Fitting a minibinder to a strand surface of a bacterial zinc protease

A surface built from beta strands poses an awkward chemical problem when it mixes aromatic rings with arginines. The rings offer nonpolar area to bury, but a partner that covers them must also accommodate the nearby charges and any backbone groups that lose their water. Such was the site on this target, an ATP-dependent zinc protease from a Gammaproteobacteria bacterium.

The target sequence, possibly just one domain of the protein, was: MRTAAGLALLATLLGSLPGNALARTTPDETPAVIGWVEQVTLTESALSLQAKVDTGADVSSVHTDSLRYFSRDGSPWVEFMLRADDGRSRQMQQPVVRFASIKLKTTGVQRRPVVRLGVCVGDRYRVTEFNLSQRGAFTYPVLLGRSFLAGHYLVDPAAKYRQAPRCN

The starting design, a minibinder of 75 residues, was: MLSIDDLDNNDEFTVMYAIQYLEDNGILSQDYSDDDSKYLIVDITMDTGKKVTALVSKHIIRFYFDNKWVEVELN

Predicted starting complex, target first:
């Protein structure tokens, strides 16, 4: 009977990993519950925007009214305009991290710059990647993707506005 | 001939910068022949001084820079 080998394999797997091995890239805090729509604040711009939680997207996005590429010290940069729910706008400049390919078959070149922005959802402020979209939804200019949500949030599909932004 | 999908980030930025230049100067809105073997030649100098040549037609643009050709389809 090889029951000791089977139990040793299970104990070895549990005992051979650090206490946080199953939480390998997970944060130290308990995931917060959010609605499928939340108000968020982009702290670089001090703008309040509406966000949809989009578990179908890998990477977050934000609608921009305009963008313009430029170089700074030989590095790629983008200038862009964000618009808050109250109609206020902020011009921002950020390094282009990379370009994201967008699967739109009808419009020729479909590339979006990716930038890093700080975002406040509830009481948690984090810097994450956003692709800049000029065709974003006018209802929810921010889409929060899985790379932002994973390990930090659980989504209640029956709720909206569970977590008003309250970061410093 | 490379496509935009074959580019590294710096080359992709070069192409996107050049497209922005063509849009800003009204070049992409002109009335082109349906024959893509006929094209407008545009010389672009980036804000770094880098040179890009664009061959602009109705359905495609061919960019030349850094000893390579990159083709971009339009709709």

Every structure and every effect described here came from comparing computed models, and none was measured.

In the starting model, the binder's first helix supplied most of the interface. Its F13 sat among the target's Y69, F70, P76 and F99, with N9, E12, M16, Y17 and Q20 making contacts around it. The binder's D5 and E12 formed salt bridges with target R111, while D47 reached from a binder loop to target S71. Each candidate was made from the current lead, the best design up to that point, and judged against it.

With F13->Y introduced, the predicted affinity of the binder for the target fell sharply. The phenylalanine had nestled against three aromatic rings and a proline of the target, whereas the tyrosine version could not be placed with confidence. The only addition was a hydroxyl, which may have lacked room or a hydrogen-bonding partner in that nonpolar setting.

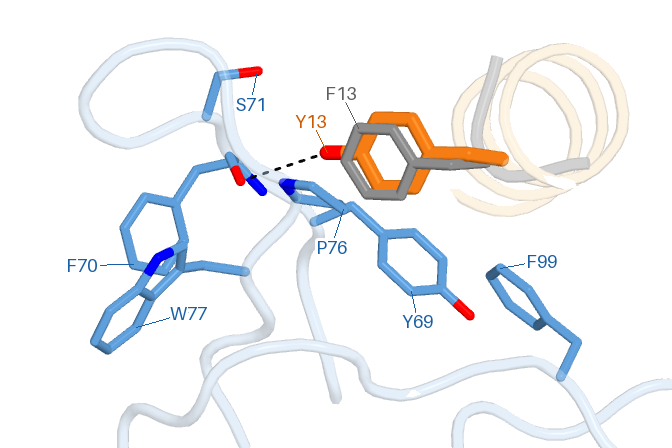
F13->Y is shown with the old side chain in gray, the new one in orange, and target residues, including Y69, F70, P76 and F99, in blue. Here and below, any dashes link polar atoms that lie close in one sampled model; the text counts only contacts that most of the models share.

With N9->W installed, the candidate was predicted to be a far inferior binder. The asparagine, in the first helix, had rested against target R98. No reliable arrangement emerged for the tryptophan, so it was only an inference that its double ring was too bulky for the spot.

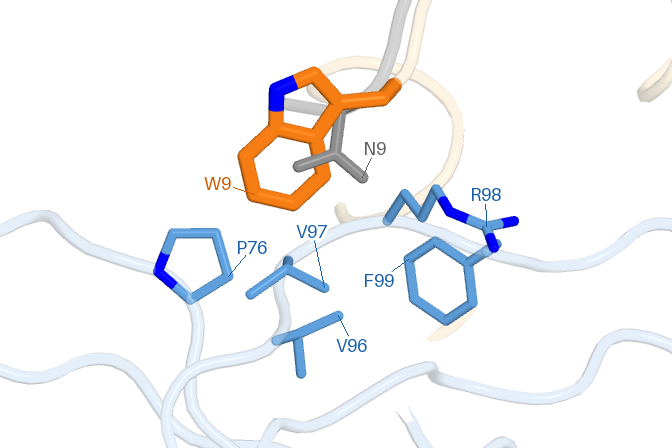
N9->W is shown with target P76, V96, V97, R98 and F99.

The next mutation was Q20->D, and the modelled hold on the target became looser. Glutamine had lain against target R68 and Y69 and hydrogen-bonded to the Y69 backbone. Aspartate kept only the packing on Y69. Being shorter, and unable to donate a hydrogen bond from its charged side chain, it was probably a poor match for that stretch of backbone.

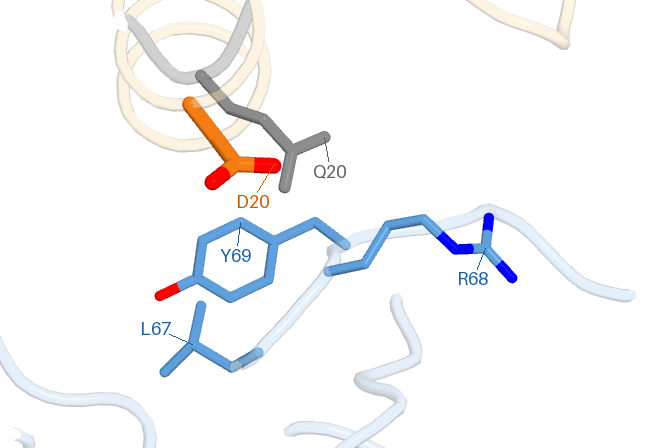
Q20->D is shown beside target L67, R68 and Y69.

Compared with the current lead, the binder carrying D47->N showed a large loss of predicted affinity. The loop aspartate had sat against target S71, hydrogen-bonding to both its side chain and its backbone. Asparagine only grazed that serine, and a new hydrogen bond from binder N9 to the backbone of target V97 did not compensate. Since the two side chains are nearly the same size, the result pointed to the carboxylate, with its two charged acceptor oxygens.

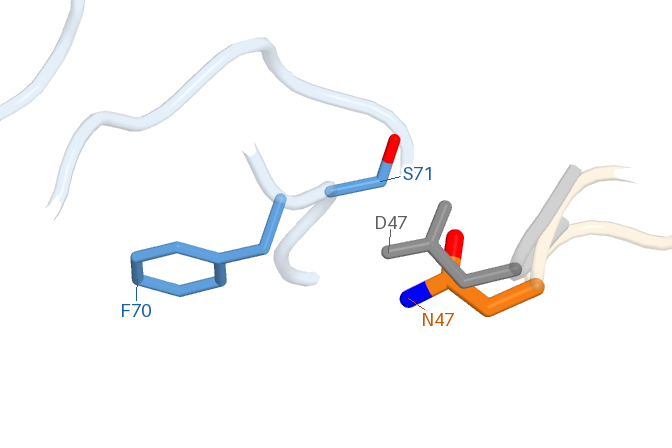
D47->N is shown with target F70 and S71.

With D47->K introduced, computed affinity dropped steeply. Where aspartate had held target S71, the lysine version yielded no trustworthy bound position. A long, positive hydrogen-bond donor presumably could not stand in for a short, negative acceptor.

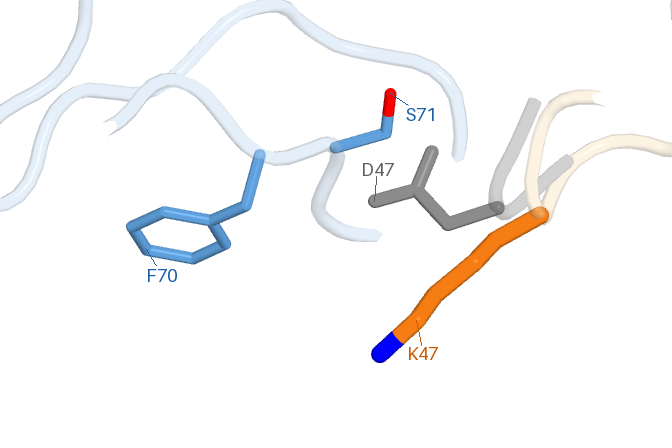
The D47->K variant is laid onto the earlier design's pose, beside target F70 and S71.

With F13->L installed, the candidate was expected to be a much poorer binder. The ring's contacts with target Y69, F70, P76 and F99 gave way to an uncertain complex. Leucine is nonpolar too, but branched and smaller. Taken with the tyrosine result, this suggested that the patch suited a flat ring with no polar tip.

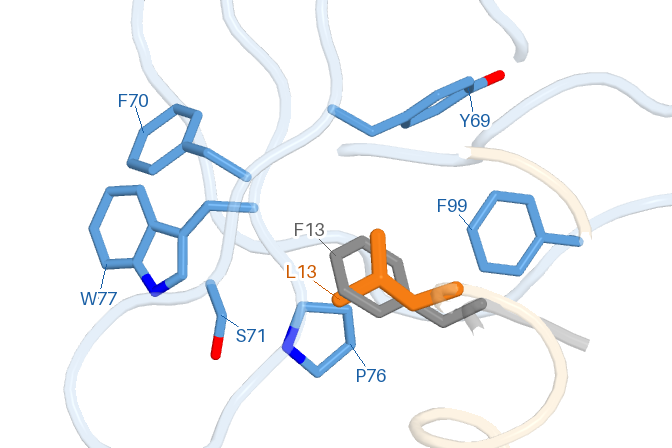
F13->L is shown among target Y69, F70, P76, W77 and F99.

The mutation Q20->L loosened the binder's predicted grip. Leucine packed against target L67 and Y69, but gave up glutamine's contact with R68 and its backbone hydrogen bond. Elsewhere, binder M16 left target Y69, and binder D47 lost its bond to the side chain of target S71. Both replacements at position 20 had removed the bond to the Y69 backbone, and nonpolar contact apparently did not make up for it.

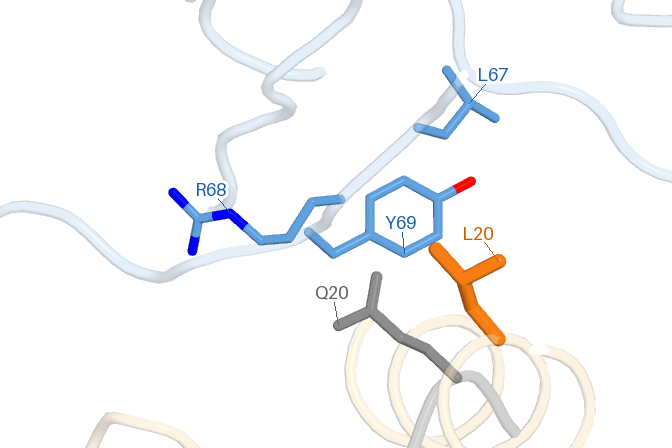
Q20->L is shown with target L67, R68 and Y69.

Relative to the current lead, the binder carrying I4->N showed essentially no change in modelled affinity. Isoleucine, in a loop near the binder's amino terminus, had leaned on target R111, which asparagine scarcely reached. The binder also shifted, and its D5 lost the salt bridge to that arginine. These contacts seemed dispensable, but the mutation brought no advantage and was not kept.

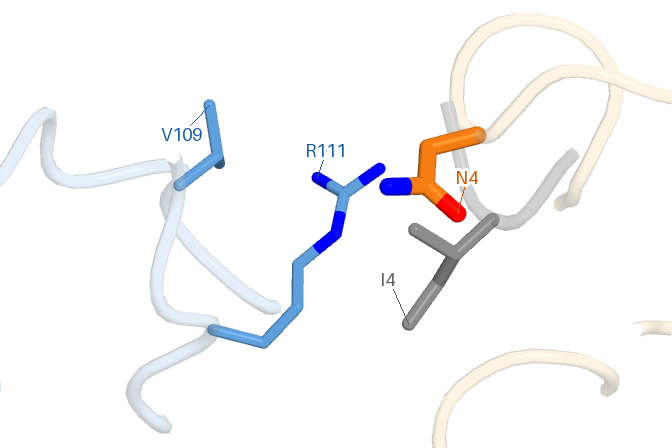
I4->N is shown near target V109 and R111.

With D47->Y introduced, predicted affinity fell a long way. Aspartate's hydrogen bonds to target S71 had no clear counterpart, because the complex could no longer be modelled with confidence. Tyrosine does carry a hydroxyl, but a neutral one at the end of a large ring was probably no substitute for a compact carboxylate.

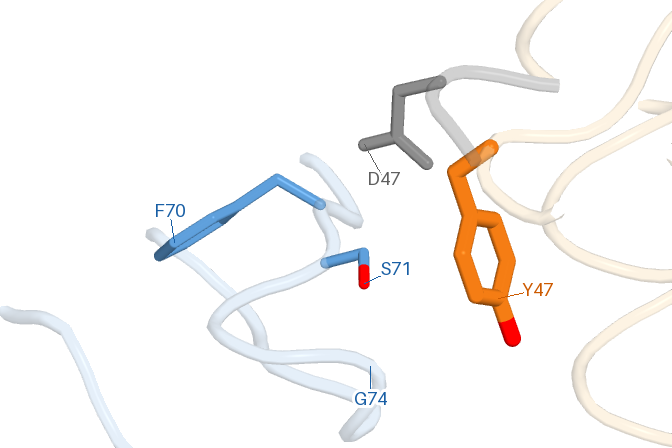
D47->Y is shown with target F70, S71 and G74.

With M16->A installed, the candidate was predicted to be a roughly equivalent binder. Methionine had touched target Y69, F99 and R111. Alanine kept both aromatic contacts as the binder repositioned, and its backbone hydrogen-bonded to R111. That arginine lost its contact with binder I4 and its salt bridges with D5 and E12, pairing with binder E23 instead. Binder I4 moved onto target I102, and binder N9 bonded to the backbone of target V97. The gains and losses apparently cancelled, and the lead stayed as it was.

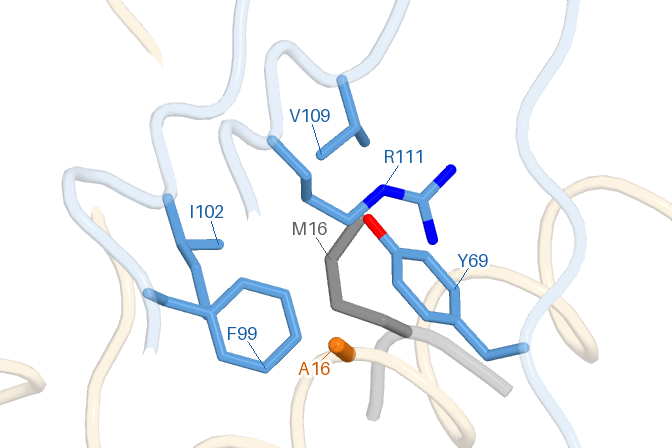
M16->A is shown with target Y69, F99, I102, V109 and R111.

The mutation E73->Y left the computed hold neither tighter nor looser. The glutamate, on the binder's fourth strand, had made no lasting contact, and tyrosine merely brushed target G108 and V109. Binder Q20 gained a hydrogen bond to the backbone of target L67, without evident benefit. Position 73 seemed too peripheral for a ring to bury much surface, and glutamate remained.

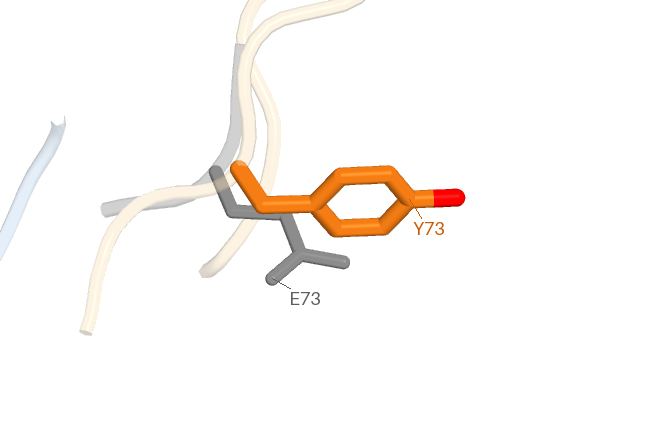
E73->Y is shown with no target residue near enough to be drawn.

Compared with the current lead, the binder carrying M16->Q showed a gain in predicted affinity. Glutamine preserved methionine's packing against target Y69 and F99 but no longer touched R111, and binder I4 left that arginine too. Two hydrogen bonds to the target backbone appeared, from binder N9 to V96 and from binder Q20 to L67. Glutamine has a similar reach to methionine with a polar end, which may have suited a position between rings and a charge, although the gain could also have arisen through those more distant bonds. This candidate became the current lead.

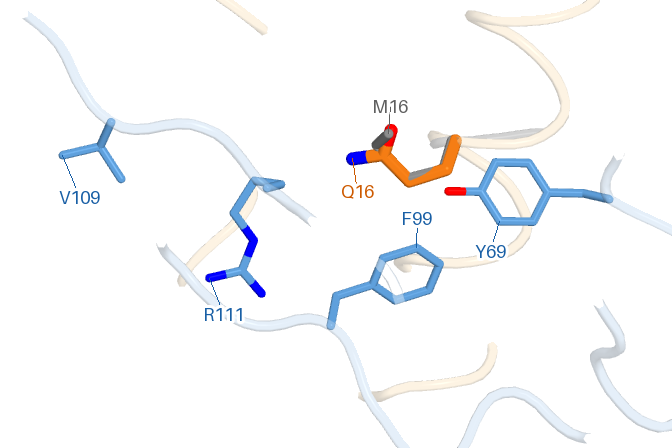
M16->Q is shown with target Y69, F99, V109 and R111.

With N10->Q introduced into that new lead, modelled affinity held steady. The extra methylene turned a glancing contact with target P76 into real packing, and binder I4 returned to target R111. These added contacts brought no discernible gain, so the mutation was not carried forward.

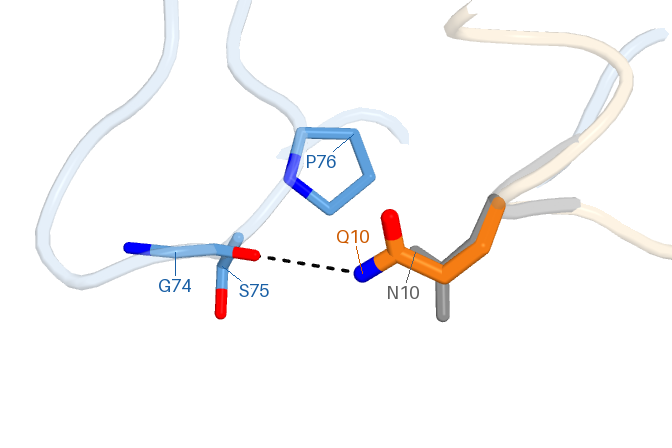
N10->Q is shown beside target G74, S75 and P76.

With N9->V installed, the candidate was predicted to be a superior binder. Asparagine's hydrogen bond to the backbone of target V96 was exchanged for valine's packing against target R98 and F99. Farther along the helix, binder D24 gained a salt bridge with target R68, while binder Q20 lost its bond to the backbone of target L67. A compact nonpolar group plausibly fitted against the arginine's hydrocarbon stem and the neighbouring ring, where tryptophan may have been too large. The current lead now carried M16->Q/N9->V.

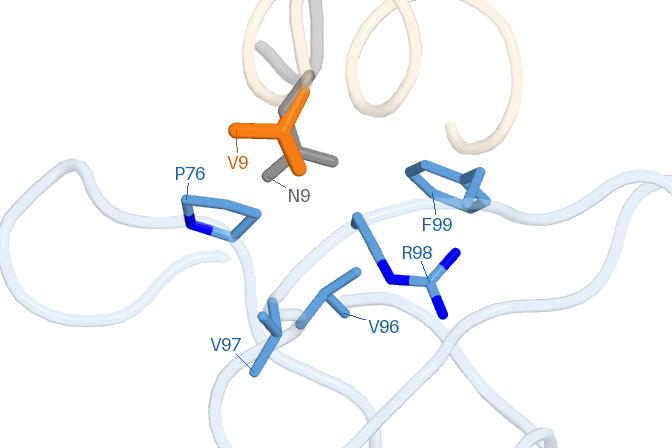
N9->V is shown with target P76, V96, V97, R98 and F99.

The mutation D47->N was then made in this background, and the predicted hold became far looser. Aspartate had still been making both hydrogen bonds to target S71, whereas asparagine made no persistent contact with the target. The changes to the helix had apparently not relieved the dependence on this loop carboxylate.

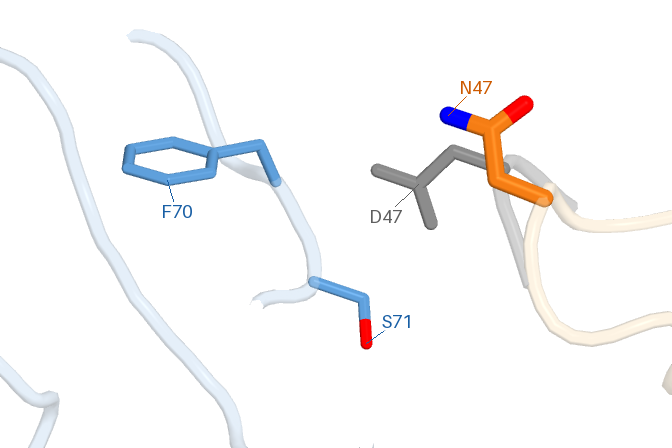
D47->N is shown next to target F70 and S71.

Against the current lead, a binder carrying N10->Q again showed no real change in computed affinity. Glutamine once more settled on target P76, which asparagine had hardly reached. The additional contact was perhaps too small to offset the cost of ordering a more flexible side chain, and asparagine stayed.

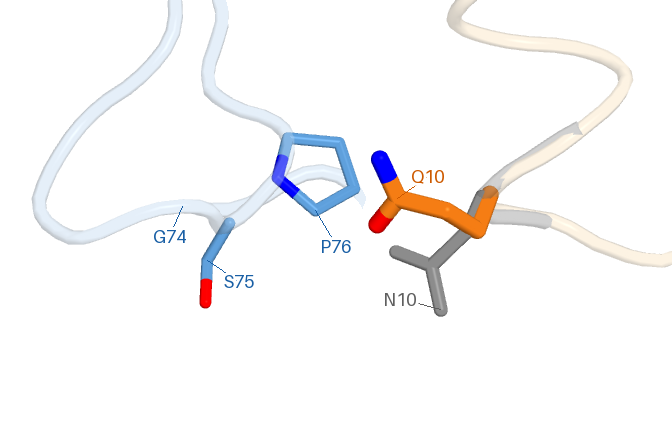
N10->Q is shown with target G74, S75 and P76.

With Q16->G introduced, expected affinity fell sharply. Glutamine had covered target Y69 and F99, while glycine retained only a faint contact with Y69. Even alanine, in the earlier background, had reached both rings. Removing the side chain probably left them poorly covered, and glycine's flexibility may also have weakened the helix.

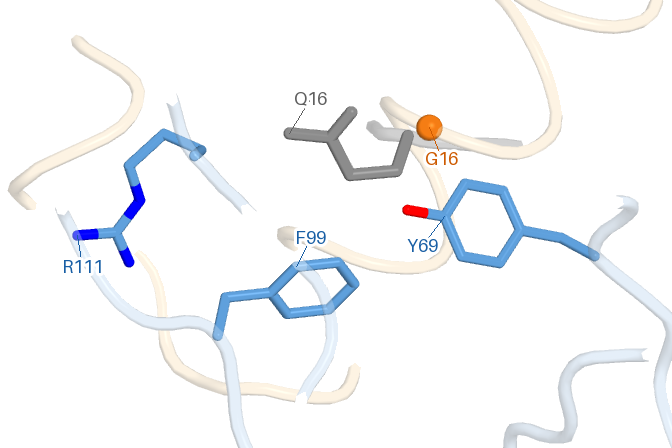
Q16->G is shown with target Y69, F99 and R111.

With Q16->F installed, the candidate was predicted to be an inferior binder. Phenylalanine kept glutamine's packing on target Y69 and F99 and added contact with R111, so the contacts alone did not explain the loss. A rigid ring may have fitted this space less comfortably than a slender side chain with a polar tip.

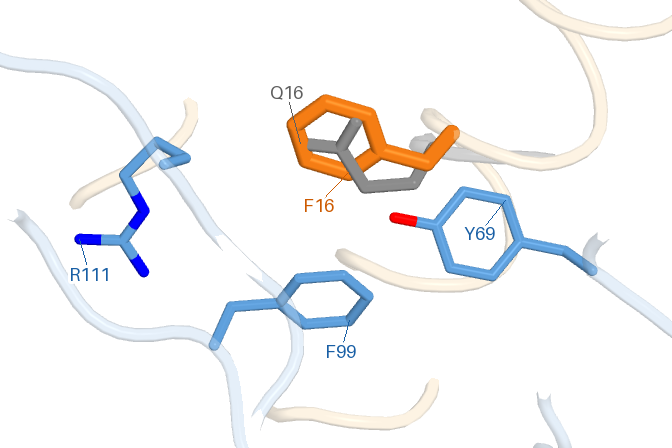
Q16->F is shown beside target Y69, F99 and R111.

The best design overall therefore carried N9->V/M16->Q. It was predicted to bind far better than the starting design, and its interface was modelled with confidence.

Its sequence was: MLSIDDLDVNDEFTVQYAIQYLEDNGILSQDYSDDDSKYLIVDITMDTGKKVTALVSKHIIRFYFDNKWVEVELN

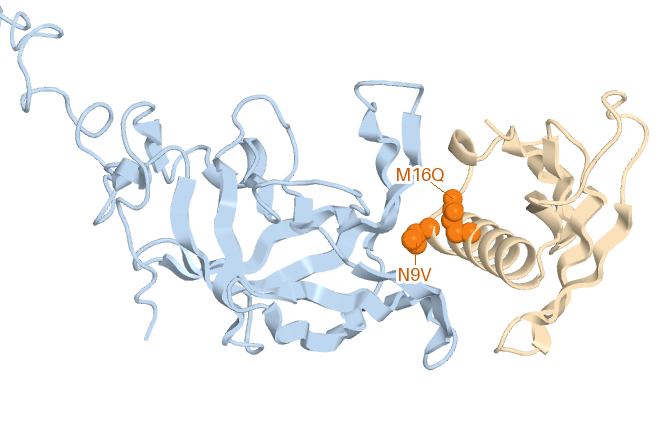
The whole final complex is shown with the target in pale blue, the binder in pale orange, and the side chains that differ from the start as orange spheres.

What the predictions favored was a helix covering the target's aromatic patch, supported by well-placed hydrogen bonds. The most demanding binder positions were 13, where phenylalanine met target Y69, F70, P76 and F99, and 47, where aspartate held the side chain and backbone of target S71. The models also preferred glutamine at binder position 20 for reaching the backbone of target Y69, a small nonpolar valine at 9 against target R98 and F99, and a slender, polar glutamine at 16 across target Y69 and F99. Binder Y17 added packing on target Y69, and binder acids paired with the target's arginines, D5 and E12 with R111 and D24 with R68, although none of these four was mutated directly.

The predictions argued against tyrosine or leucine at binder position 13, losing the carboxylate at 47, aspartate or leucine at 20, a very bulky residue at 9, and either glycine or phenylalanine at 16. They were largely indifferent to the changes tried at 4, 10 and 73, favoring a good match of shape and hydrogen bonding in the core of the interface over extra contact at its edges.